Biochemist: The target is a U2A'/phosphoprotein 32 family A C-terminal domain-containing protein from Rhabditomorpha, possibly just one domain: MLCYVKEYDMVRLTVELIDNAPQFINTVRERELNLRGYKIPVIENMGVTRDQFDVIDLTDNDVKRLDNLPLLKRLHTLYLHNNRVQ

The starting binder is a nanobody, numbered sequentially along its chain: QVKLEESGGGSVQAGGSLRLSCAASGHTFDLYIMGWFRQVPGKEREGVARILSGDDSTWYADSVRDRFTISQDNAKNTVYLQMNSLKLEDTAIYYCTLVEIKDGSFSWRDAVWGQGTQVTVSS

Predicted complex (target, then binder):
Amino acid sequence: MLCYVKEYDMVRLTVELIDNAPQFINTVRERELNLRGYKIPVIENMGVTRDQFDVIDLTDNDVKRLDNLPLLKRLHTLYLHNNRVQ
Amino acid sequence: QVKLEESGGGSVQAGGSLRLSCAASGHTFDLYIMGWFRQVPGKEREGVARILSGDDSTWYADSVRDRFTISQDNAKNTVYLQMNSLKLEDTAIYYCTLVEIKDGSFSWRDAVWGQGTQVTVSS
Repeated sequence: MLCYVKEYDMVRLTVELIDNAPQFINTVRERELNLRGYKIPVIENMGVTRDQFDVIDLTDNDVKRLDNLPLLKRLHTLYLHNNRVQ
Repeated sequence: QVKLEESGGGSVQAGGSLRLSCAASGHTFDLYIMGWFRQVPGKEREGVARILSGDDSTWYADSVRDRFTISQDNAKNTVYLQMNSLKLEDTAIYYCTLVEIKDGSFSWRDAVWGQGTQVTVSS
């Protein structure tokens, strides 16, 4: 910890969160990453997925802006239900 | 049905600039993403830049960051791509896309695509 502004109560889309999130082949045979319900406020670190997912589910988070959401070759569907995107 | 009309492509020498435009017509959308993909024949298409209609949230591919700027005129449902400091590797067919955000989700499988406009950069 090198800085006071870094706090435990910040909800971040970290590399560790992505690596530990459920990953599965869904009912239409597409690879899906479940990031539901983590209270994530900012999309970041999506490069960690290495474009290995067709679908990412960010339902029930606190995302307001789509900054940092890349146009990946494989990723085609994003769920953002119950977020704050305007 | 929605149609996209692209313009502004052409030939330019390396280091030059071009400005692409894409106007959406037909249906009016509340919240949508417009953007640009490009494709070199024989290669997979890649995302270049995109912008959210609501708050102007943007993203740029690393290969174009700081050289290209995406902007929009929401009253006209039109997006622009200002391309500066063009390089030989920017030569491609550029496709405008639009996808509607419905009920908190979107899929690029449902995107509307333009016919494409050729950008050619020569030395």

Where is the site?

Structural biologist: It covers the target's loops from K64 to H76, strand T77–Y79, residues beyond it up to Q86, and E30. The binder approaches mainly with CDR2 and CDR3. Every structure here is computed, and mutants are judged by predicted interface scores, not measured affinities.

Biochemist: The first mutant has D103G, W108R and R109D in CDR3. What do the original residues do?

Structural biologist: D103's backbone hydrogen-bonds to target H81. W108 rests against target L71 and H76, and R109 forms a salt bridge with target E30. The mutant is far inferior by the score, with no reliable placement. Losing a large hydrophobic ring and putting an acid opposite E30 could both hurt.

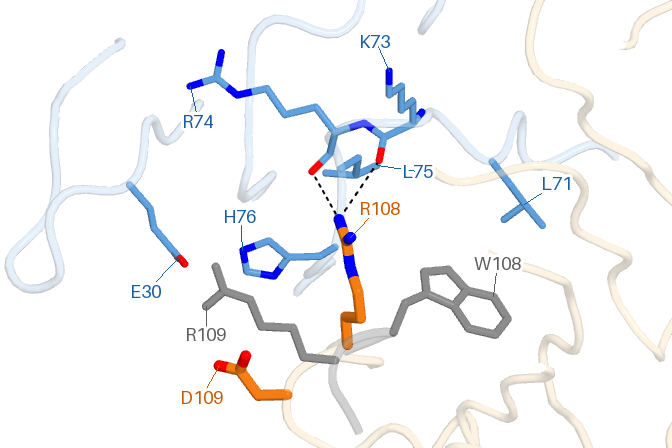
W108R and R109D near target E30, L71 and H76, with old side chains gray, new ones orange and target residues blue. Dashes in these pictures mark polar contacts in a single prediction; a bond that most other predictions lack is treated as absent in the text.

Biochemist: What about T58S with F106L?

Structural biologist: In CDR2, T58's backbone bonds to target D67. F106 contacts target L69 and L78, pairing backbones with L78. This pair proves far superior by the score and becomes the current lead. Both backbone bonds survive, while L106 keeps L78 but leaves L69. Leucine may fit more comfortably, but the contacts don't explain such a gain.

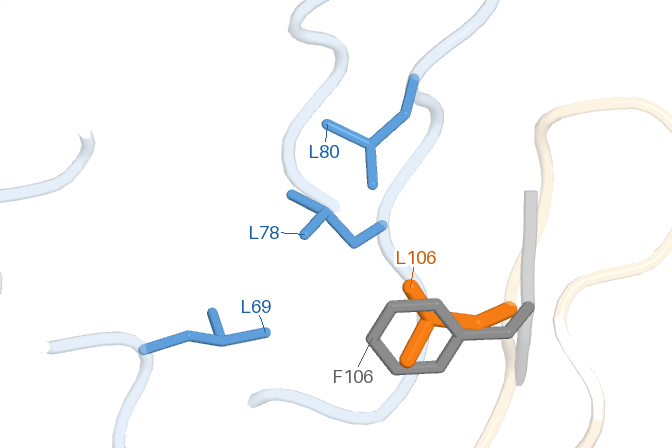
F106L beside target L69, L78 and L80.

Biochemist: And adding G54Y and S107Q?

Structural biologist: G54, in CDR2, grazes target Q86; S107 hydrogen-bonds to target T77 and the H76 backbone. By the score the result is far inferior, and its position is uncertain. Tyrosine might crowd the CDR2 loop, though this mutant cannot separate the substitutions.

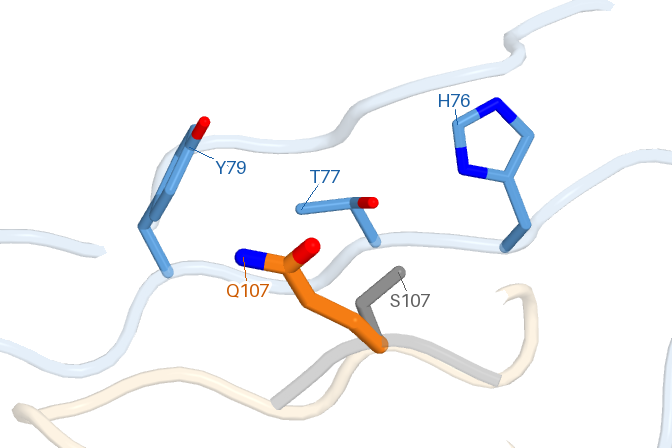
S107Q beside target H76, T77 and Y79.

Biochemist: How do L52M and G104T fare?

Structural biologist: L52 lies against target L66, and G104 pairs backbones with target L80 and H81. They are inferior to the current lead by the score. M52 keeps L66. T104 still bonds to H81, but no longer backbone to backbone, and binder S107 loses its packing against T77. Branched threonine may distort the pairing.

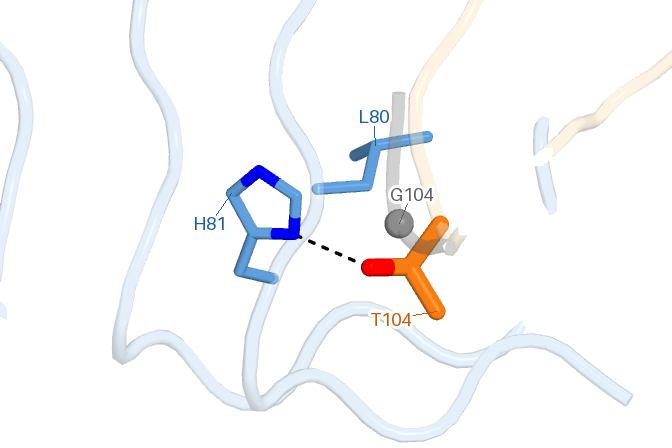
G104T with target L80 and H81.

Biochemist: Suppose those positions take L52F and G104D, along with S107Q.

Structural biologist: The old contacts are the same: target L66, the L80–H81 backbone, and H76 and T77. This combination is superior by the score and takes over as the current lead. F52 also reaches target V85, D104 keeps the pairing and leans on H81, and Q107 holds T77. Binder W108 gains target L69, T77 and L78, so closer packing may be the benefit. Since Q107 is tolerated here, G54Y looks the likelier culprit earlier.

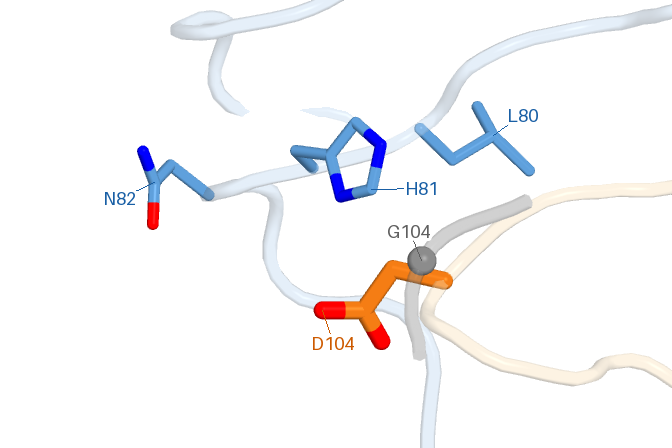
G104D with target L80, H81 and N82.

Biochemist: What if F52L restores the leucine, together with G54A?

Structural biologist: F52 spans target L66 and V85, while G54 skims Q86. The score is essentially unchanged, and the current lead stays. L52 gives up V85, and A54 remains at the margin. Unless the effects cancel, the ring at 52 is dispensable and a methyl at 54 is tolerated.

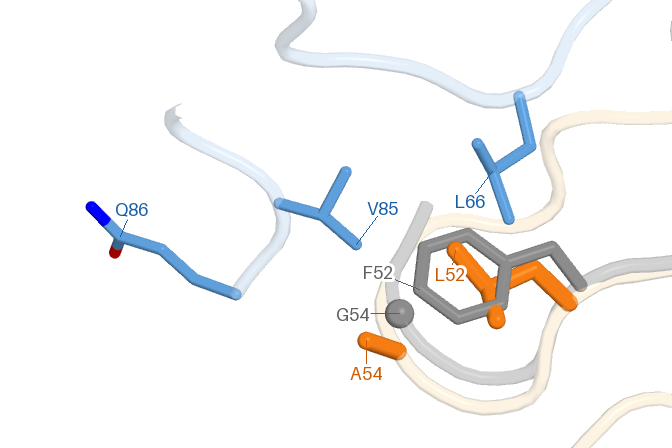
F52L and G54A near target L66, V85 and Q86.

Biochemist: Then G54V with W59F?

Structural biologist: Besides G54's slight contact with Q86, this involves W59, which covers target N68 through L71. The score marks the mutant inferior. F59 covers the same stretch and V54 meets Q86, but binder F37 loses target L71, and binder R50 trades its bond to the L66 backbone for one to P70. Either substitution could be shifting the fit.

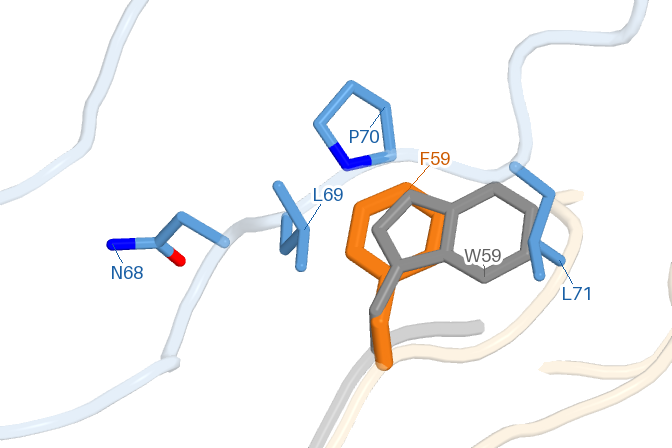
W59F against target N68, L69, P70 and L71.

Biochemist: What happens with F29S and I33N in CDR1?

Structural biologist: F29 has no stable target contact, and I33 only brushes target L66 and L69. The pair comes out superior by the score, giving a new current lead. S29 stays clear, N33 just reaches L66, and binder L31 loses target Q86. These contacts don't account for the improvement.

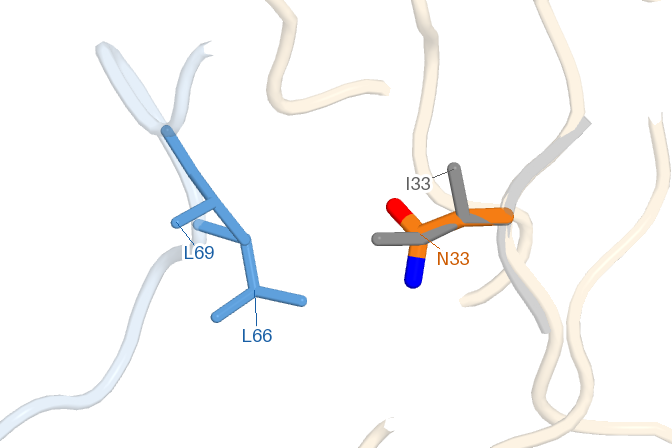
I33N near target L66 and L69.

Biochemist: And S105D with R109S?

Structural biologist: S105 sits against target Y79; R109 bridges to E30 and hydrogen-bonds to H76. That mutant is far inferior by the score and finds no dependable position. Serine cannot replace the salt bridge, and aspartate may suit the tyrosine ring poorly.

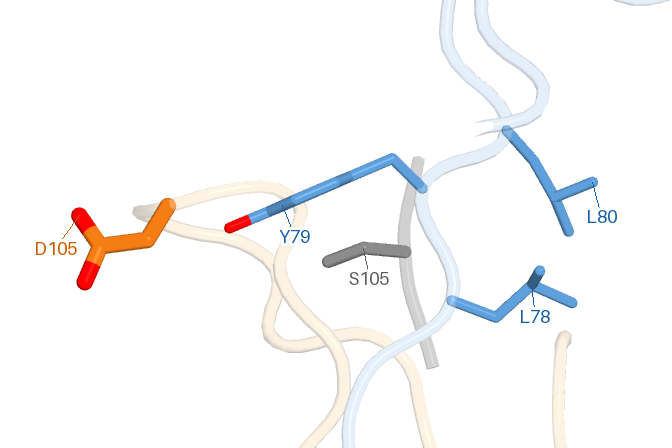
S105D near target L78, Y79 and L80, overlaid on the earlier design's pose.

Biochemist: How about N33R and D103L?

Structural biologist: N33 is at the fringe of target L66, and D103 bonds to H81 through its backbone. The score is far inferior, with the docking unresolved. Arginine may be too long and charged beside the target's leucines, or leucine may alter the CDR3 loop.

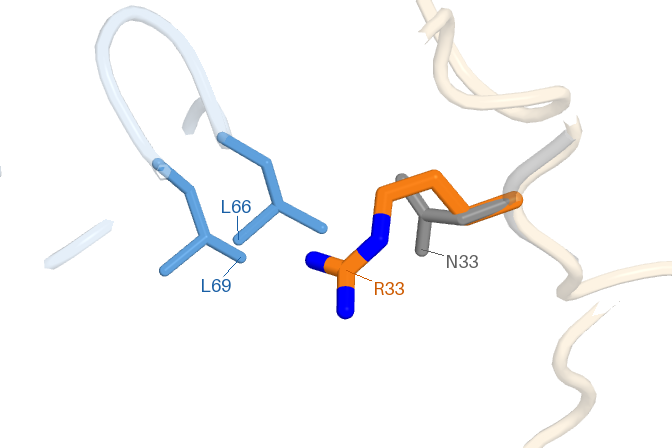
N33R near target L66 and L69, overlaid on the earlier design's pose.

Biochemist: What do D55N and R109T do?

Structural biologist: D55 forms a salt bridge with target R65, as R109 does with E30. Together they are far inferior by the score, and no convincing complex emerges. Both replacements are neutral, which suggests that at least one charge pair matters.

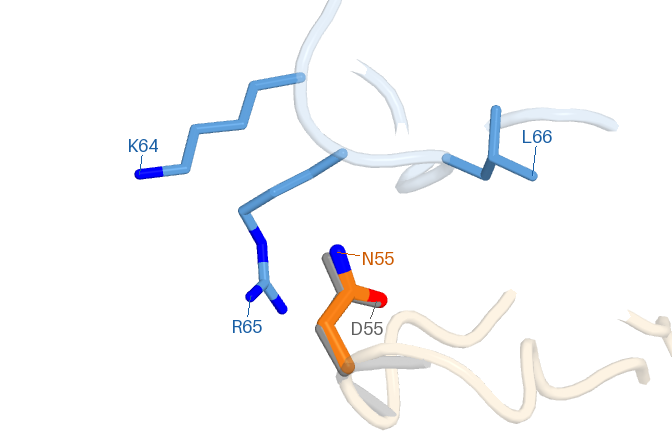
D55N near target K64, R65 and L66, overlaid on the earlier design's pose.

Biochemist: Take R50N, G54D and S57T, all in CDR2.

Structural biologist: R50 hydrogen-bonds to the target backbone at L66 and L69 and lies along L71. S57 also bonds to L66, and G54 borders Q86. By the score this set is far inferior, without a trustworthy orientation. Asparagine probably lacks arginine's reach, though the other substitutions may contribute.

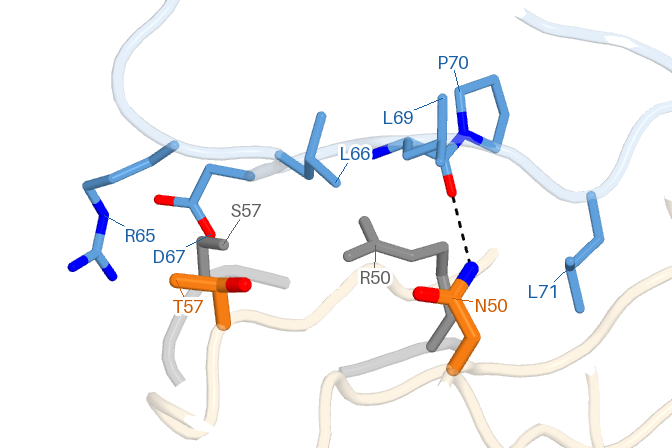
R50N and S57T along target R65–D67 and L69–L71.

Biochemist: And G54Q with W59Y?

Structural biologist: Again the starting contacts are a light one with target Q86 and a broad one with N68–L71. The mutant ranks inferior by the score. Q54 meets Q86 and Y59 keeps the tryptophan's partners, but binder F37 and E44 lose target L71 and K73, and R50 loses its L66 bond. The resemblance to G54V with W59F suggests that bulk at 54 or a smaller ring at 59 unsettles the neighbors.

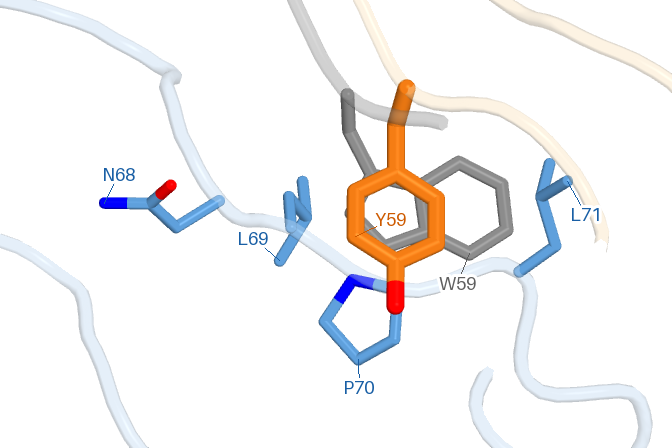
W59Y against target N68, L69, P70 and L71.

Biochemist: What of D104M, W108T and R109H?

Structural biologist: D104 engages target L80 and H81, W108 nestles among L69, L71 and L75–L78, and R109 pairs with E30. This trio is far inferior by the score and cannot be placed with confidence. Threonine would leave much of that hydrophobic patch uncovered, and histidine is short and mostly neutral.

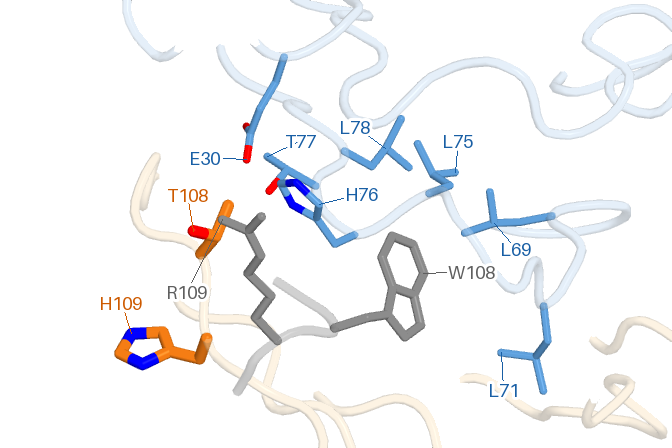
W108T and R109H near target E30, L71, H76 and L78, overlaid on the earlier design's pose.

Biochemist: How does N33K with L106V compare?

Structural biologist: N33 hardly reaches target L66, while L106 meets L78 through both side chain and backbone. The score rates it far inferior, and the binding mode is undefined. Lysine, like arginine, may be unwelcome at 33, or valine too short for L78.

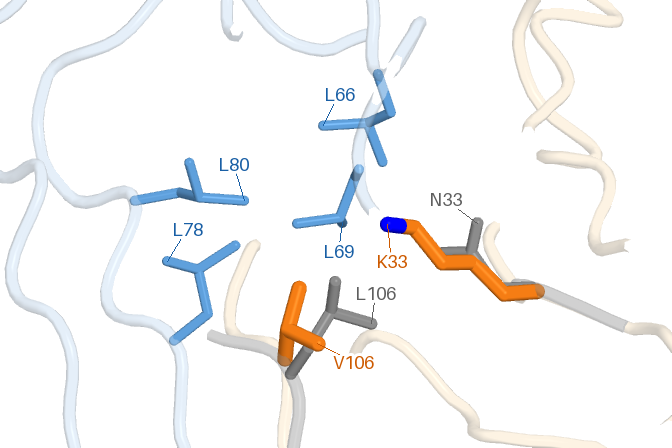
L106V and N33K near target L66, L69, L78 and L80, overlaid on the earlier design's pose.

Biochemist: And S58N with W108R?

Structural biologist: S58's backbone bonds to target D67 and N68, and W108 fills the patch around L71. The outcome is far inferior by the score. The binder adopts a different pose, with R108 against target P22 and Y38 and N58 away from its former partners. Arginine plausibly cannot stand in for tryptophan among leucines.

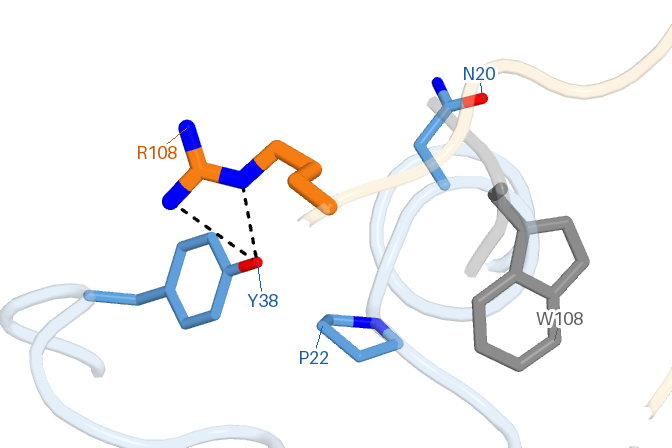
W108R near target N20, P22 and Y38, with the old binder overlaid on the new pose.

Biochemist: What about D55S, S57R and I101V?

Structural biologist: D55 pairs with target R65, S57 lies along R65–D67, and I101, in CDR3, skirts L66 and V85. These too are far inferior by the score, with no settled arrangement. Removing the acid and adding an arginine near R65 may turn attraction into repulsion.

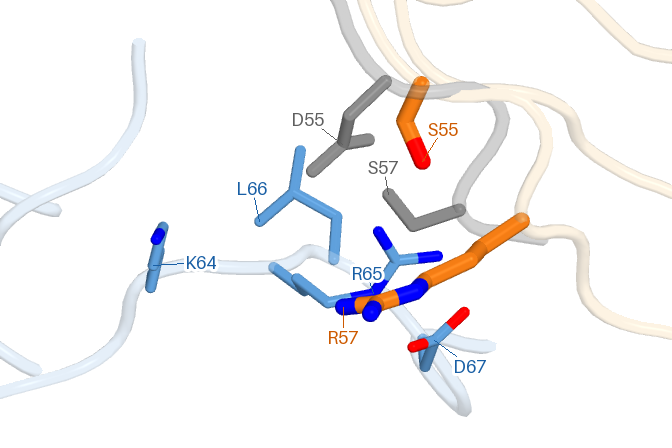
S57R and D55S near target K64–D67, overlaid on the earlier design's pose.

Biochemist: Which design is best overall?

Structural biologist: The current lead, carrying F29S, I33N, L52F, T58S, G104D, F106L and S107Q. It is far superior to the start by the score, with a confidently predicted interface: QVKLEESGGGSVQAGGSLRLSCAASGHTSDLYNMGWFRQVPGKEREGVARIFSGDDSSWYADSVRDRFTISQDNAKNTVYLQMNSLKLEDTAIYYCTLVEIKDDSLQWRDAVWGQGTQVTVSS

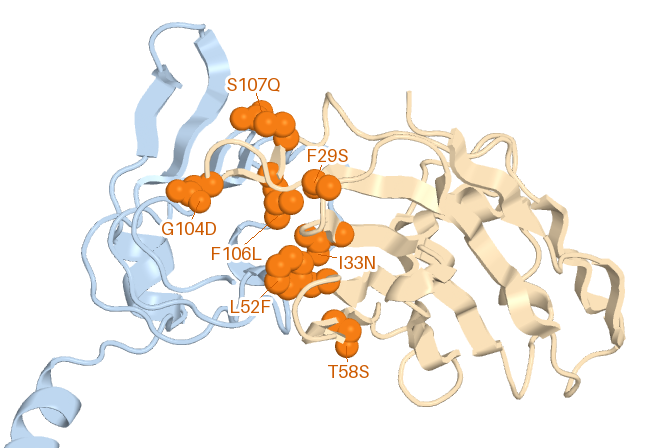
The final complex, target pale blue and binder pale orange, with side chains that differ from the start as orange spheres.

Biochemist: So what does this target want?

Structural biologist: The predictions favor a CDR3 that pairs backbones with the target between H76 and H81, with aspartate at binder position 104, leucine at 106 against target L78, and tryptophan at 108 in the leucine-rich patch. In CDR2, they favor R50 and a small S57 bonding to the target backbone, serine at 58, leucine or phenylalanine at 52 against target L66, and W59 over N68–L71. Complementary charges flank the site: binder D55 for target R65, and binder R109 for target E30.

Because substitutions always come in groups, individual effects remain inferences. Still, the predictions argue against removing those charges, replacing either tryptophan, putting a long basic residue at 33, or going beyond alanine at 54.